The starting design is a 65-residue minibinder that rests two helices against its target, an HU family DNA-binding protein from the Cyanobacteriota/Melainabacteria group, and pairs a short strand with a target strand. None of these binders was made or tested; all structures and binding effects are predictions.

Target: MNRAELISEIAELTGQPKTIVSETISTFLHTITGAISKGEKVTLVGFGTFERRNRQARTGRNPRTLAPLRIPSSRVPAFRAGQELKDIVNGSMRQKAFASQTKSSSKPAVKSAKKTSKASKGRKR

Starting binder: PSLEELRRQASRIKDPRIRRAALNFVRMAEGAGKKSPYAMRRFKAMALTLIDIANGQPAVVDFNQ

Co-folded model of the target and the binder:
């Protein structure tokens, strides 16, 4: 799934125009980026934490020559997944649907067996 | 917080881009509330995240409330 597909799914779910969804997502990500670049954390309980981490300078080795290699310090973005997200990804928990899903009310397949024209229409997503 | 309270708080955001995005999340929460309270709570959480960041507050928001 790419960004455009994500925007389309959210637009369908919310009934909002794709342009509004796209702008809103962009601003959300931009705002988080700004916050963590200042050293702040953004925690979405049930999802994860966005943060900035420091890596200390260190000495490594060139794996080919074994010569010492200086690795400078840096600031890096990081995401720490929360437990609920981990459990959903691992299959230990089922993600709740945004739309109501009444299984037993699964549409009575009223299609009579009368004329089963197996016209397999192209499946649309 | 109620959707009305979130809308009020979002409207006070000084940065016009962040304000618009927060208000868009409130509208998404309103639309979702008729279909799924679960989805509504998540859009409310996103709006509140932007509000907290814009106000210089620690952004710790329960994504599942």
């Amino acid at each position: 799934m790419n960004r455009a597909e994500l925007i389309s799914e959210i637009a369908e779910l919310t009934g909002q125009p794709k342009t509004i969804v796209s702008e809103t997502i962009s601003t959300f990500l931009h705002t988080i980026t700004g916050a963590i670049s200042k050293g702040e954390k953004v925690t979405l309980v049930g999802f994860g934490t966005f943060e900035r981490r420091n890596r200390q300078a260190r000495t490594g080795r060139n794996p080919r020559t074994l010569a010492p290699l200086r690795i400078p310090s840096s600031r890096v973005p990081a995401f720490r997944a929360g437990q609920e997200l981990k459990d959903i990804v691992n299959g230990s928990m089922r993600q709740k649907a945004f739309a109501s899903q009444t299984k037993s009310s699964s549409k009575p397949a009223v299609k009579s067996a009368k004329k089963t024209s197996k016209a397999s229409k192209g499946r649309k997503r | 917080p109620s959707l009305e309270e979130l809308r009020r708080q979002a409207s006070r955001i000084k940065d016009p881009r962040i304000r618009r995005a927060a208000l868009n999340f409130v509208r998404m929460a309103e639309g979702a509330g008729k279909k799924s309270p679960y989805a509504m709570r998540r859009f409310k959480a996103m709006a509140l995240t932007l509000i907290d960041i814009a106000n210089g507050q620690p952004a710790v928001v329960d994504f599942n409330q």

The binder's second helix lies across target Glu23, Thr24 and Thr27, while its third gathers Met46, Thr49 and Leu50 around target Phe28. Binder Ala59, Val61 and Phe63 form backbone hydrogen bonds along the strand carrying target Thr43 and Val45. Each binder mutant is compared with the baseline, the best design so far, and its swaps are kept only if it improves on that design.

Swapping alanine 21 to isoleucine is predicted to diminish binding sharply. The alanine's methyl group, on the second helix, fits against target Thr24 and Thr27. The mutant cannot be placed reliably, suggesting too little room for a larger side chain.

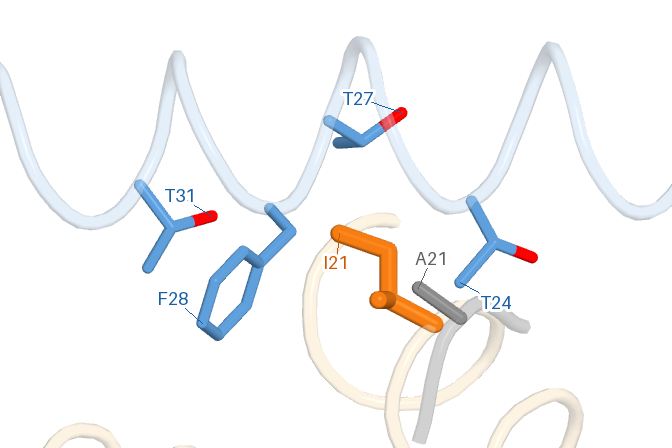
Alanine 21 (gray) to isoleucine (orange), with target Thr24, Thr27, Phe28 and Thr31 in blue. The close-ups each come from a single predicted structure, whose polar contacts are dashed; the discussion ignores those that don't recur across predictions.

Changing leucine 50 to tryptophan also greatly diminishes predicted binding. The leucine rests on target Phe28 and Thr31, whereas the mutant has no dependable binding arrangement. The broad indole ring probably overfills this space.

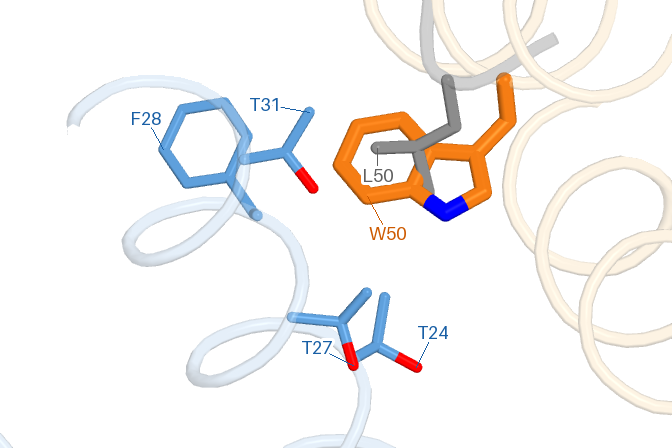
Leucine 50 to tryptophan, beside target Phe28 and Thr31.

A double mutant, isoleucine 53 to valine with phenylalanine 63 to isoleucine, leaves predicted binding about the same. In the third helix, Val53 keeps target Thr31 and Ala35 but loses Val42. In the tail, Ile63 trades target Phe47 for Gly46 while preserving the Leu44 contact and backbone bond to Val45.

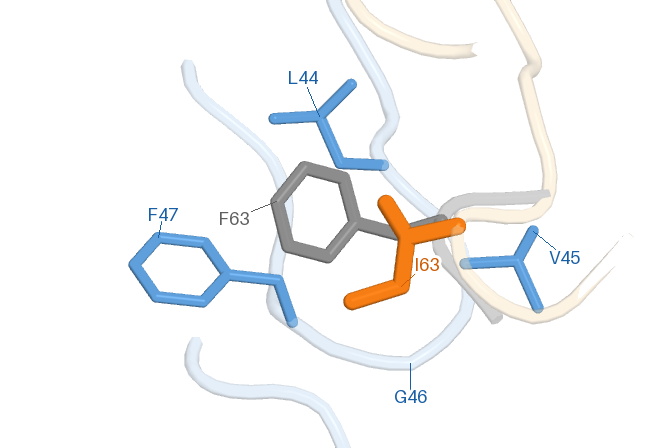
Phenylalanine 63 to isoleucine, with target Leu44 through Phe47.

The swap of alanine 21 to aspartate is predicted to diminish binding severely. No reliable pose emerges. Burying a charge against the target's threonines is likely costly, and together with the isoleucine result, this points to a site suited to something small and uncharged.

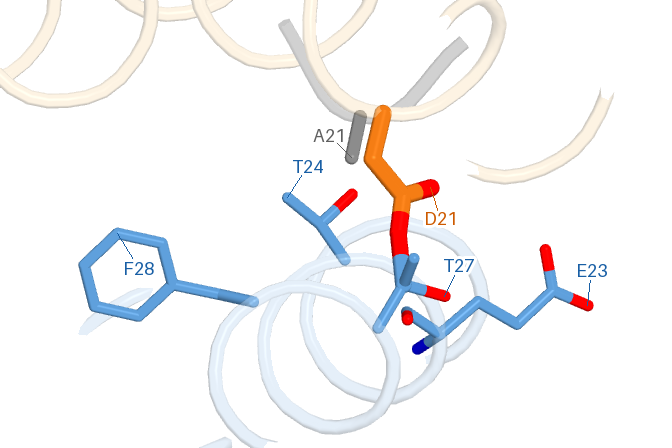
Alanine 21 to aspartate, near target Glu23, Thr24, Thr27 and Phe28.

Lysine 35 to threonine makes little difference to predicted binding. At the end of the second helix, the lysine only grazes target Glu12, Leu13 and Ser100, and the threonine grazes Ser100 alone. There seems to be little to lose here.

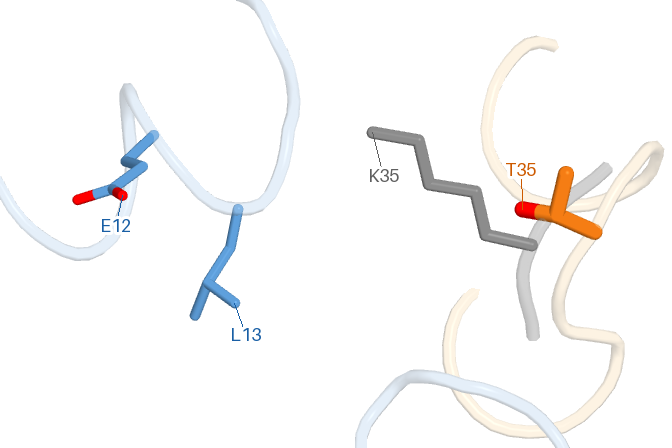
Lysine 35 to threonine, near target Glu12 and Leu13.

Mutating asparagine 64 to phenylalanine is predicted to boost binding. This tail position gives up a hydrogen bond to target Glu84 and instead lays a ring against Gly46, Phe47, Glu84 and Ile88. Covering that largely nonpolar patch plausibly outweighs the lost bond. The mutant becomes the baseline.

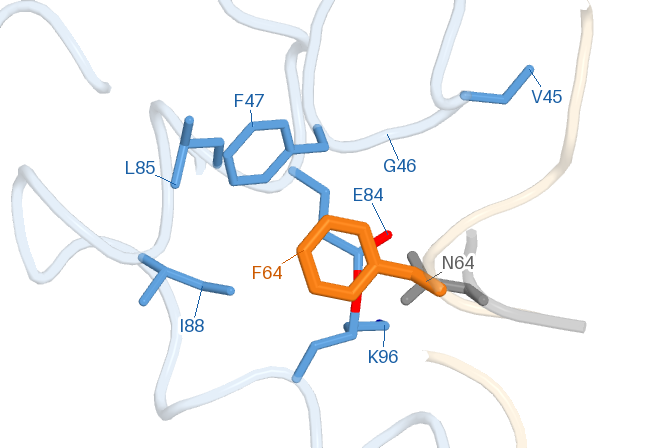
Asparagine 64 to phenylalanine, among target Gly46, Phe47, Glu84 and Ile88.

Isoleucine 53 to valine, now made alone, diminishes predicted binding. The isoleucine reaches target Thr31, Ala35 and Val42, but valine, one carbon shorter, reaches only Thr31. Lost nonpolar contact is the likely cause. In the earlier double mutant, on a different baseline, the valine still meets Ala35.

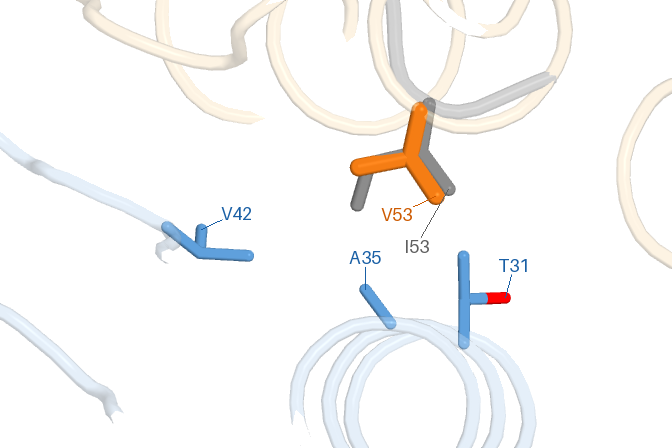
Isoleucine 53 to valine, with target Thr31, Ala35 and Val42.

Pairing arginine 41 to lysine with valine 60 to glutamate is predicted to diminish binding. Neither residue at position 41, in the third helix, touches the target steadily. On the strand, Glu60 keeps the valine's contact with target Thr43 and adds Val45. Elsewhere, binder Ile18 gains target Thr31, binder Met28 gains target Gln16, and binder Phe43 exchanges target Ile10 for Phe98. These contacts do not readily explain the decline.

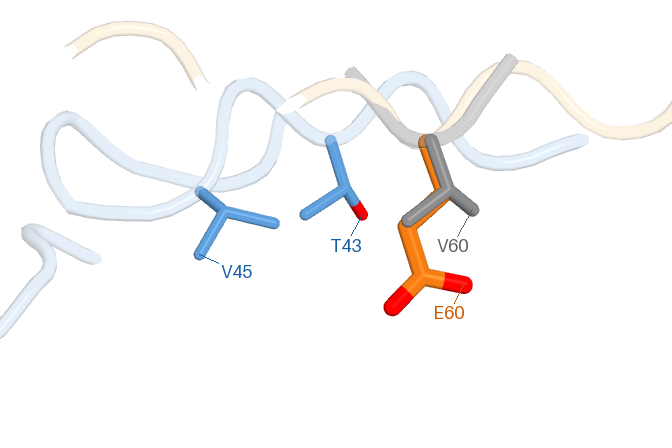
Valine 60 to glutamate, beside target Thr43 and Val45.

With glycine 31 changed to alanine, predicted binding holds steady. The glycine, in the second helix, skims target Leu13 and Thr14. The added methyl group settles on Thr14, apparently too small a gain to matter.

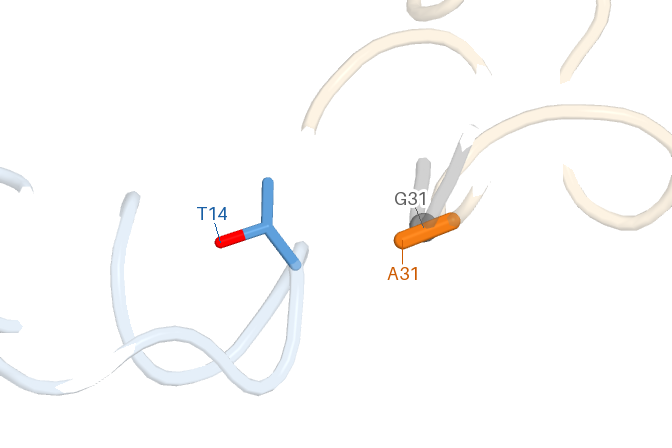
Glycine 31 to alanine, next to target Thr14.

The mutant combining tyrosine 38 to valine and leucine 50 to phenylalanine is predicted to diminish binding drastically. In the baseline, Tyr38 leans on target Lys96 and Leu50 on target Phe28 and Thr31; the mutant finds no trustworthy placement. Either swap could be responsible, although the tryptophan result hints that position 50 accommodates rings poorly.

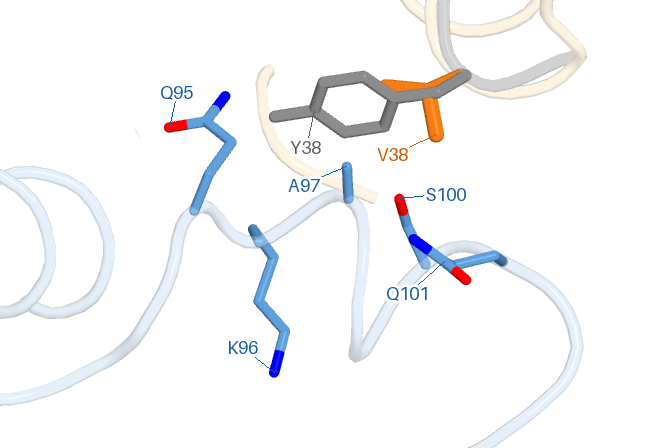
Tyrosine 38 to valine, with the mutant laid onto the earlier design's pose near target Gln95, Lys96 and Ala97.

Swapping aspartate 62 to proline has no appreciable effect on predicted binding. This strand position loosens its contact with target Val45, while binder Ile18 picks up target Thr31 and binder Phe64 picks up target Leu85. Proline may be tolerated because the backbone bonds to the target come from the neighboring residues.

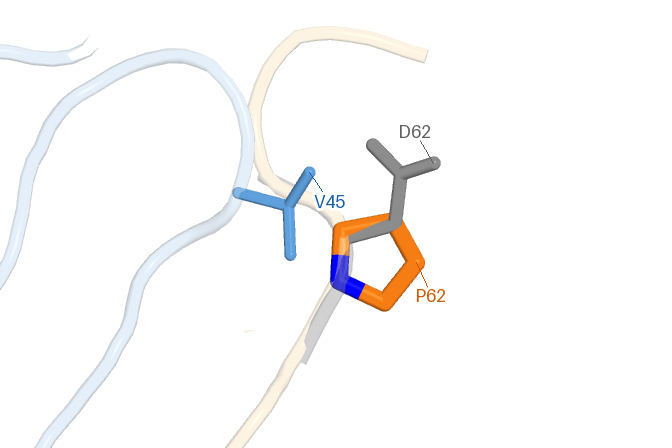
Aspartate 62 to proline, beside target Val45.

Valine 60 to glutamate, by itself, is predicted to diminish binding. Both side chains touch target Thr43, so the contacts offer no explanation. One possibility is that valine, branched close to the backbone, supports a strand better than glutamate does. This swap could also account for the decline of the double mutant containing it.

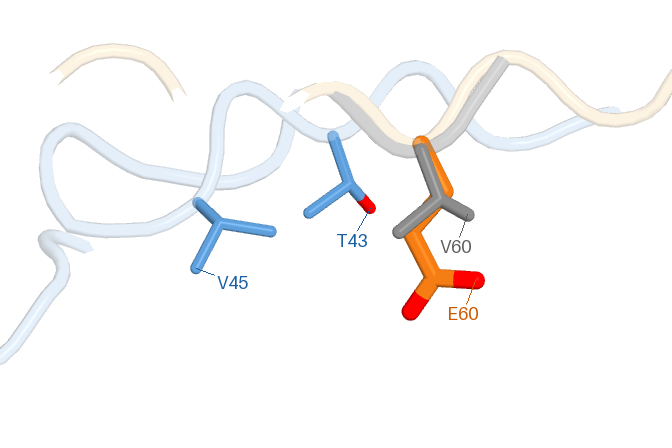
Valine 60 to glutamate, with the old binder laid onto the new pose beside target Thr43 and Val45.

When asparagine 24 to phenylalanine accompanies methionine 28 to glutamine, predicted binding diminishes steeply. Both sit on the second helix. Phe24 spreads over target Gln16, Ile20, Val21 and Thr24 but lacks the asparagine's hydrogen bond to Thr24. Gln28 keeps target Thr14 and makes a backbone hydrogen bond to Gln101, yet abandons Ile20, Val21 and Thr24. The binder shifts: its Arg42 forms a salt bridge with target Glu84, its Arg20 no longer lies against target Glu23, and its Phe43 leaves target Ile10 and Thr14. Added bulk at one site, added polarity at the other, or both may unseat the helix.

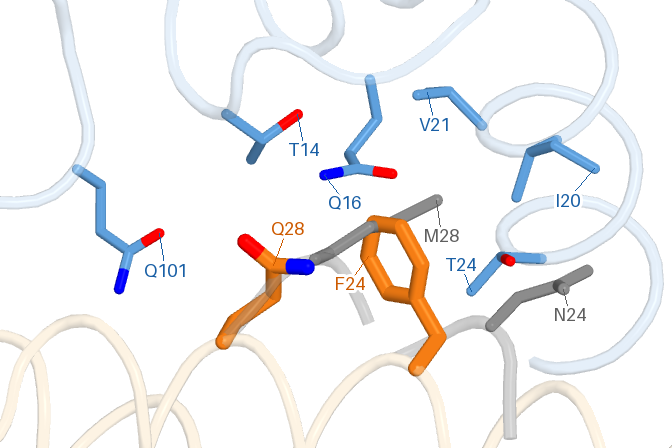
Asparagine 24 to phenylalanine and methionine 28 to glutamine, with target Thr14, Gln16, Ile20, Val21, Thr24 and Gln101.

Changing threonine 49 to valine is predicted to boost binding. The threonine touches target Phe28, and the valine keeps that contact while adding Leu44. The two have nearly the same shape, so the benefit probably comes from replacing a hydroxyl with a methyl group between nonpolar neighbors. Val49 joins Phe64 in the baseline.

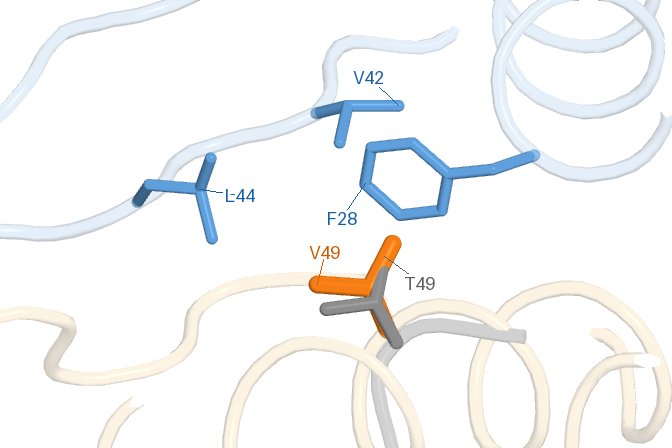
Threonine 49 to valine, among target Phe28, Val42 and Leu44.

Arginine 17 to lysine leaves predicted binding essentially unchanged. Either side chain only brushes target Thr27 from the second helix, and the positive charge is preserved.

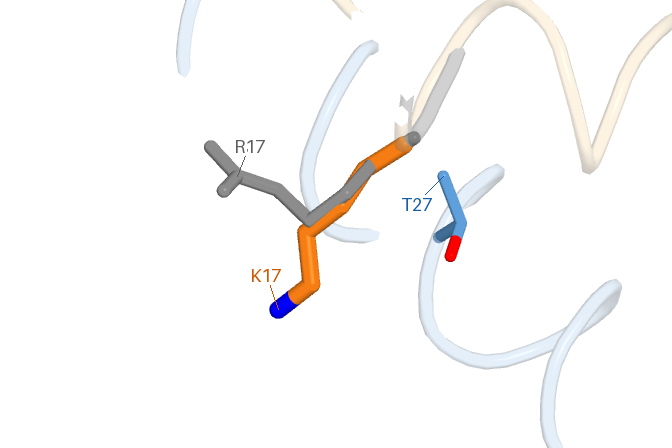
Arginine 17 to lysine, near target Thr27.

Together, phenylalanine 25 to leucine and alanine 39 to isoleucine boost predicted binding. On the second helix, Leu25 retains target Thr24 but lets go of Phe28. On the third, Ile39 meets target Leu13, whereas the alanine touches Phe98. The new nonpolar pairing may help, as may reduced crowding around Phe28, but the two effects cannot be separated. Both swaps enter the baseline.

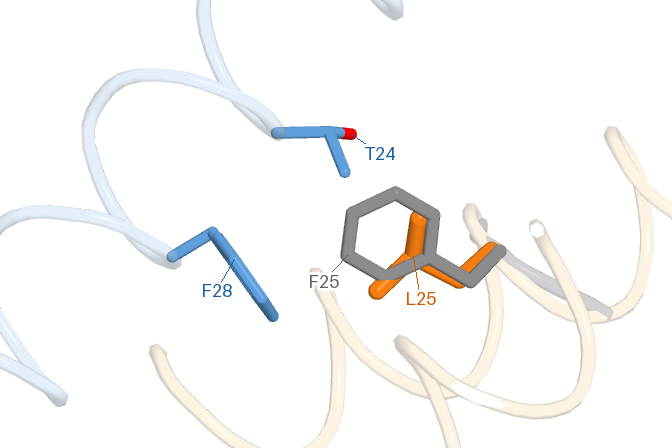
Phenylalanine 25 to leucine, beside target Thr24 and Phe28.

The swap of isoleucine 39 to arginine is predicted to diminish binding. Arginine still reaches target Leu13, but binder Met28 loses target Ile20 and Thr24, and binder Lys35 loses a hydrogen bond that the baseline makes to the backbone of target Glu12. A long, charged side chain here seems to disturb the fit of the neighboring helix.

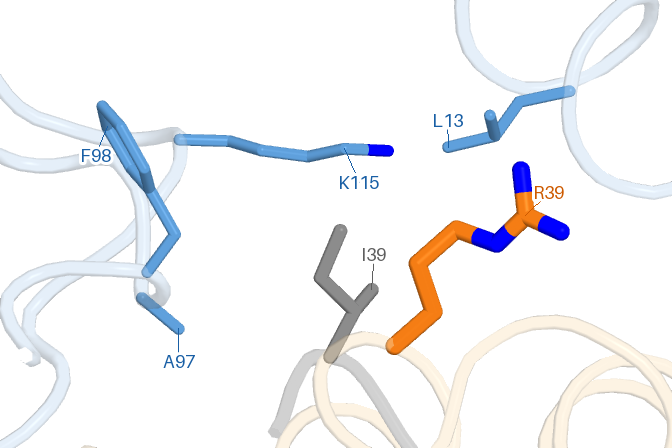
Isoleucine 39 to arginine, with target Leu13, Ala97, Phe98 and Lys115.

Combining glycine 31 to phenylalanine with valine 61 to isoleucine diminishes predicted binding. The ring lies on target Thr14 and Gly15, where glycine makes only glancing contact nearby, and Ile61 preserves the backbone bonds to target Thr43 and Val45. The contacts reveal neither the cause nor which swap is responsible.

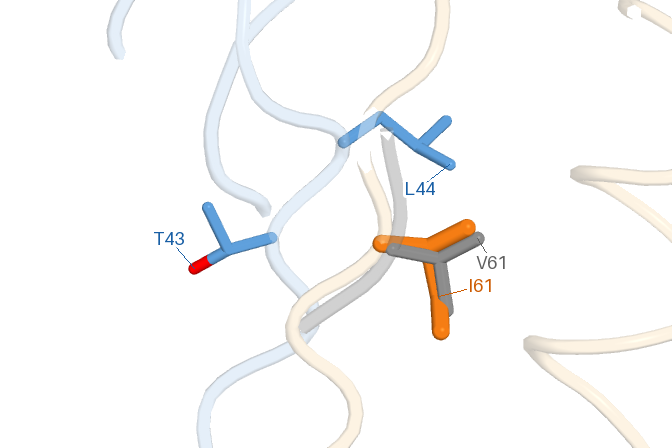
Valine 61 to isoleucine, beside target Thr43 and Leu44.

For lysine 35 to tyrosine with methionine 46 to phenylalanine, predicted binding stays about level. Tyr35 gives up the hydrogen bond to target Glu12 and merely skims Leu13, while Phe46 takes over the methionine's contact with target Phe28. The effects may be small or may cancel.

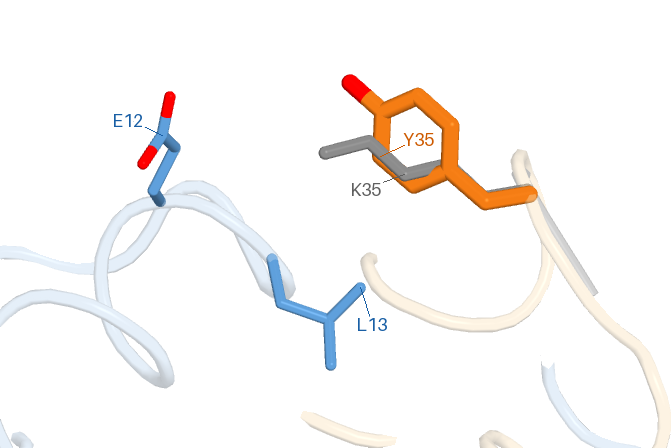
Lysine 35 to tyrosine, near target Glu12 and Leu13.

The best design overall carries four swaps: phenylalanine 25 to leucine, alanine 39 to isoleucine, threonine 49 to valine and asparagine 64 to phenylalanine. It is predicted to bind far better than the starting design, and its interface is modelled with confidence.

Final binder: PSLEELRRQASRIKDPRIRRAALNLVRMAEGAGKKSPYIMRRFKAMALVLIDIANGQPAVVDFFQ

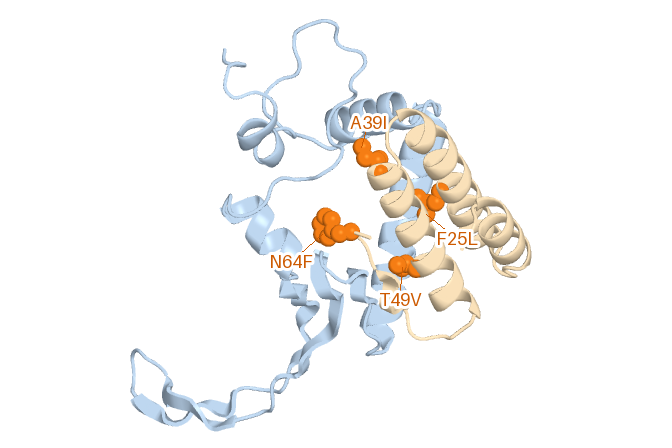
The final complex, with the target in pale blue, the binder in pale orange and the side chains that differ from the start as orange spheres.

Against this target, the predictions favor nonpolar side chains of well-matched size. Binder Met46, Val49, Leu50 and Ile53 cover the surface formed by target Phe28, Thr31, Ala35 and Leu44. The binder's strand pairs with target Thr43 and Val45 through its backbone, and an aromatic ring at position 64 extends the interface to target Phe47 and Ile88. Along the second helix, the favored arrangement keeps a small Ala21, a hydrogen-bonding Asn24, a flexible, nonpolar Met28 and the salt bridge from Arg20 to target Glu23. Leu25 and Ile39 are favored as a pair.

The predictions disfavor bulk or negative charge at binder position 21, a large ring at 50, shortening Ile53 on its own, glutamate at 60, arginine at 39, and the combinations of Phe24 with Gln28 and Phe31 with Ile61. Binder positions 17, 35 and 62 tolerate the swaps tried there but offer no predicted gain.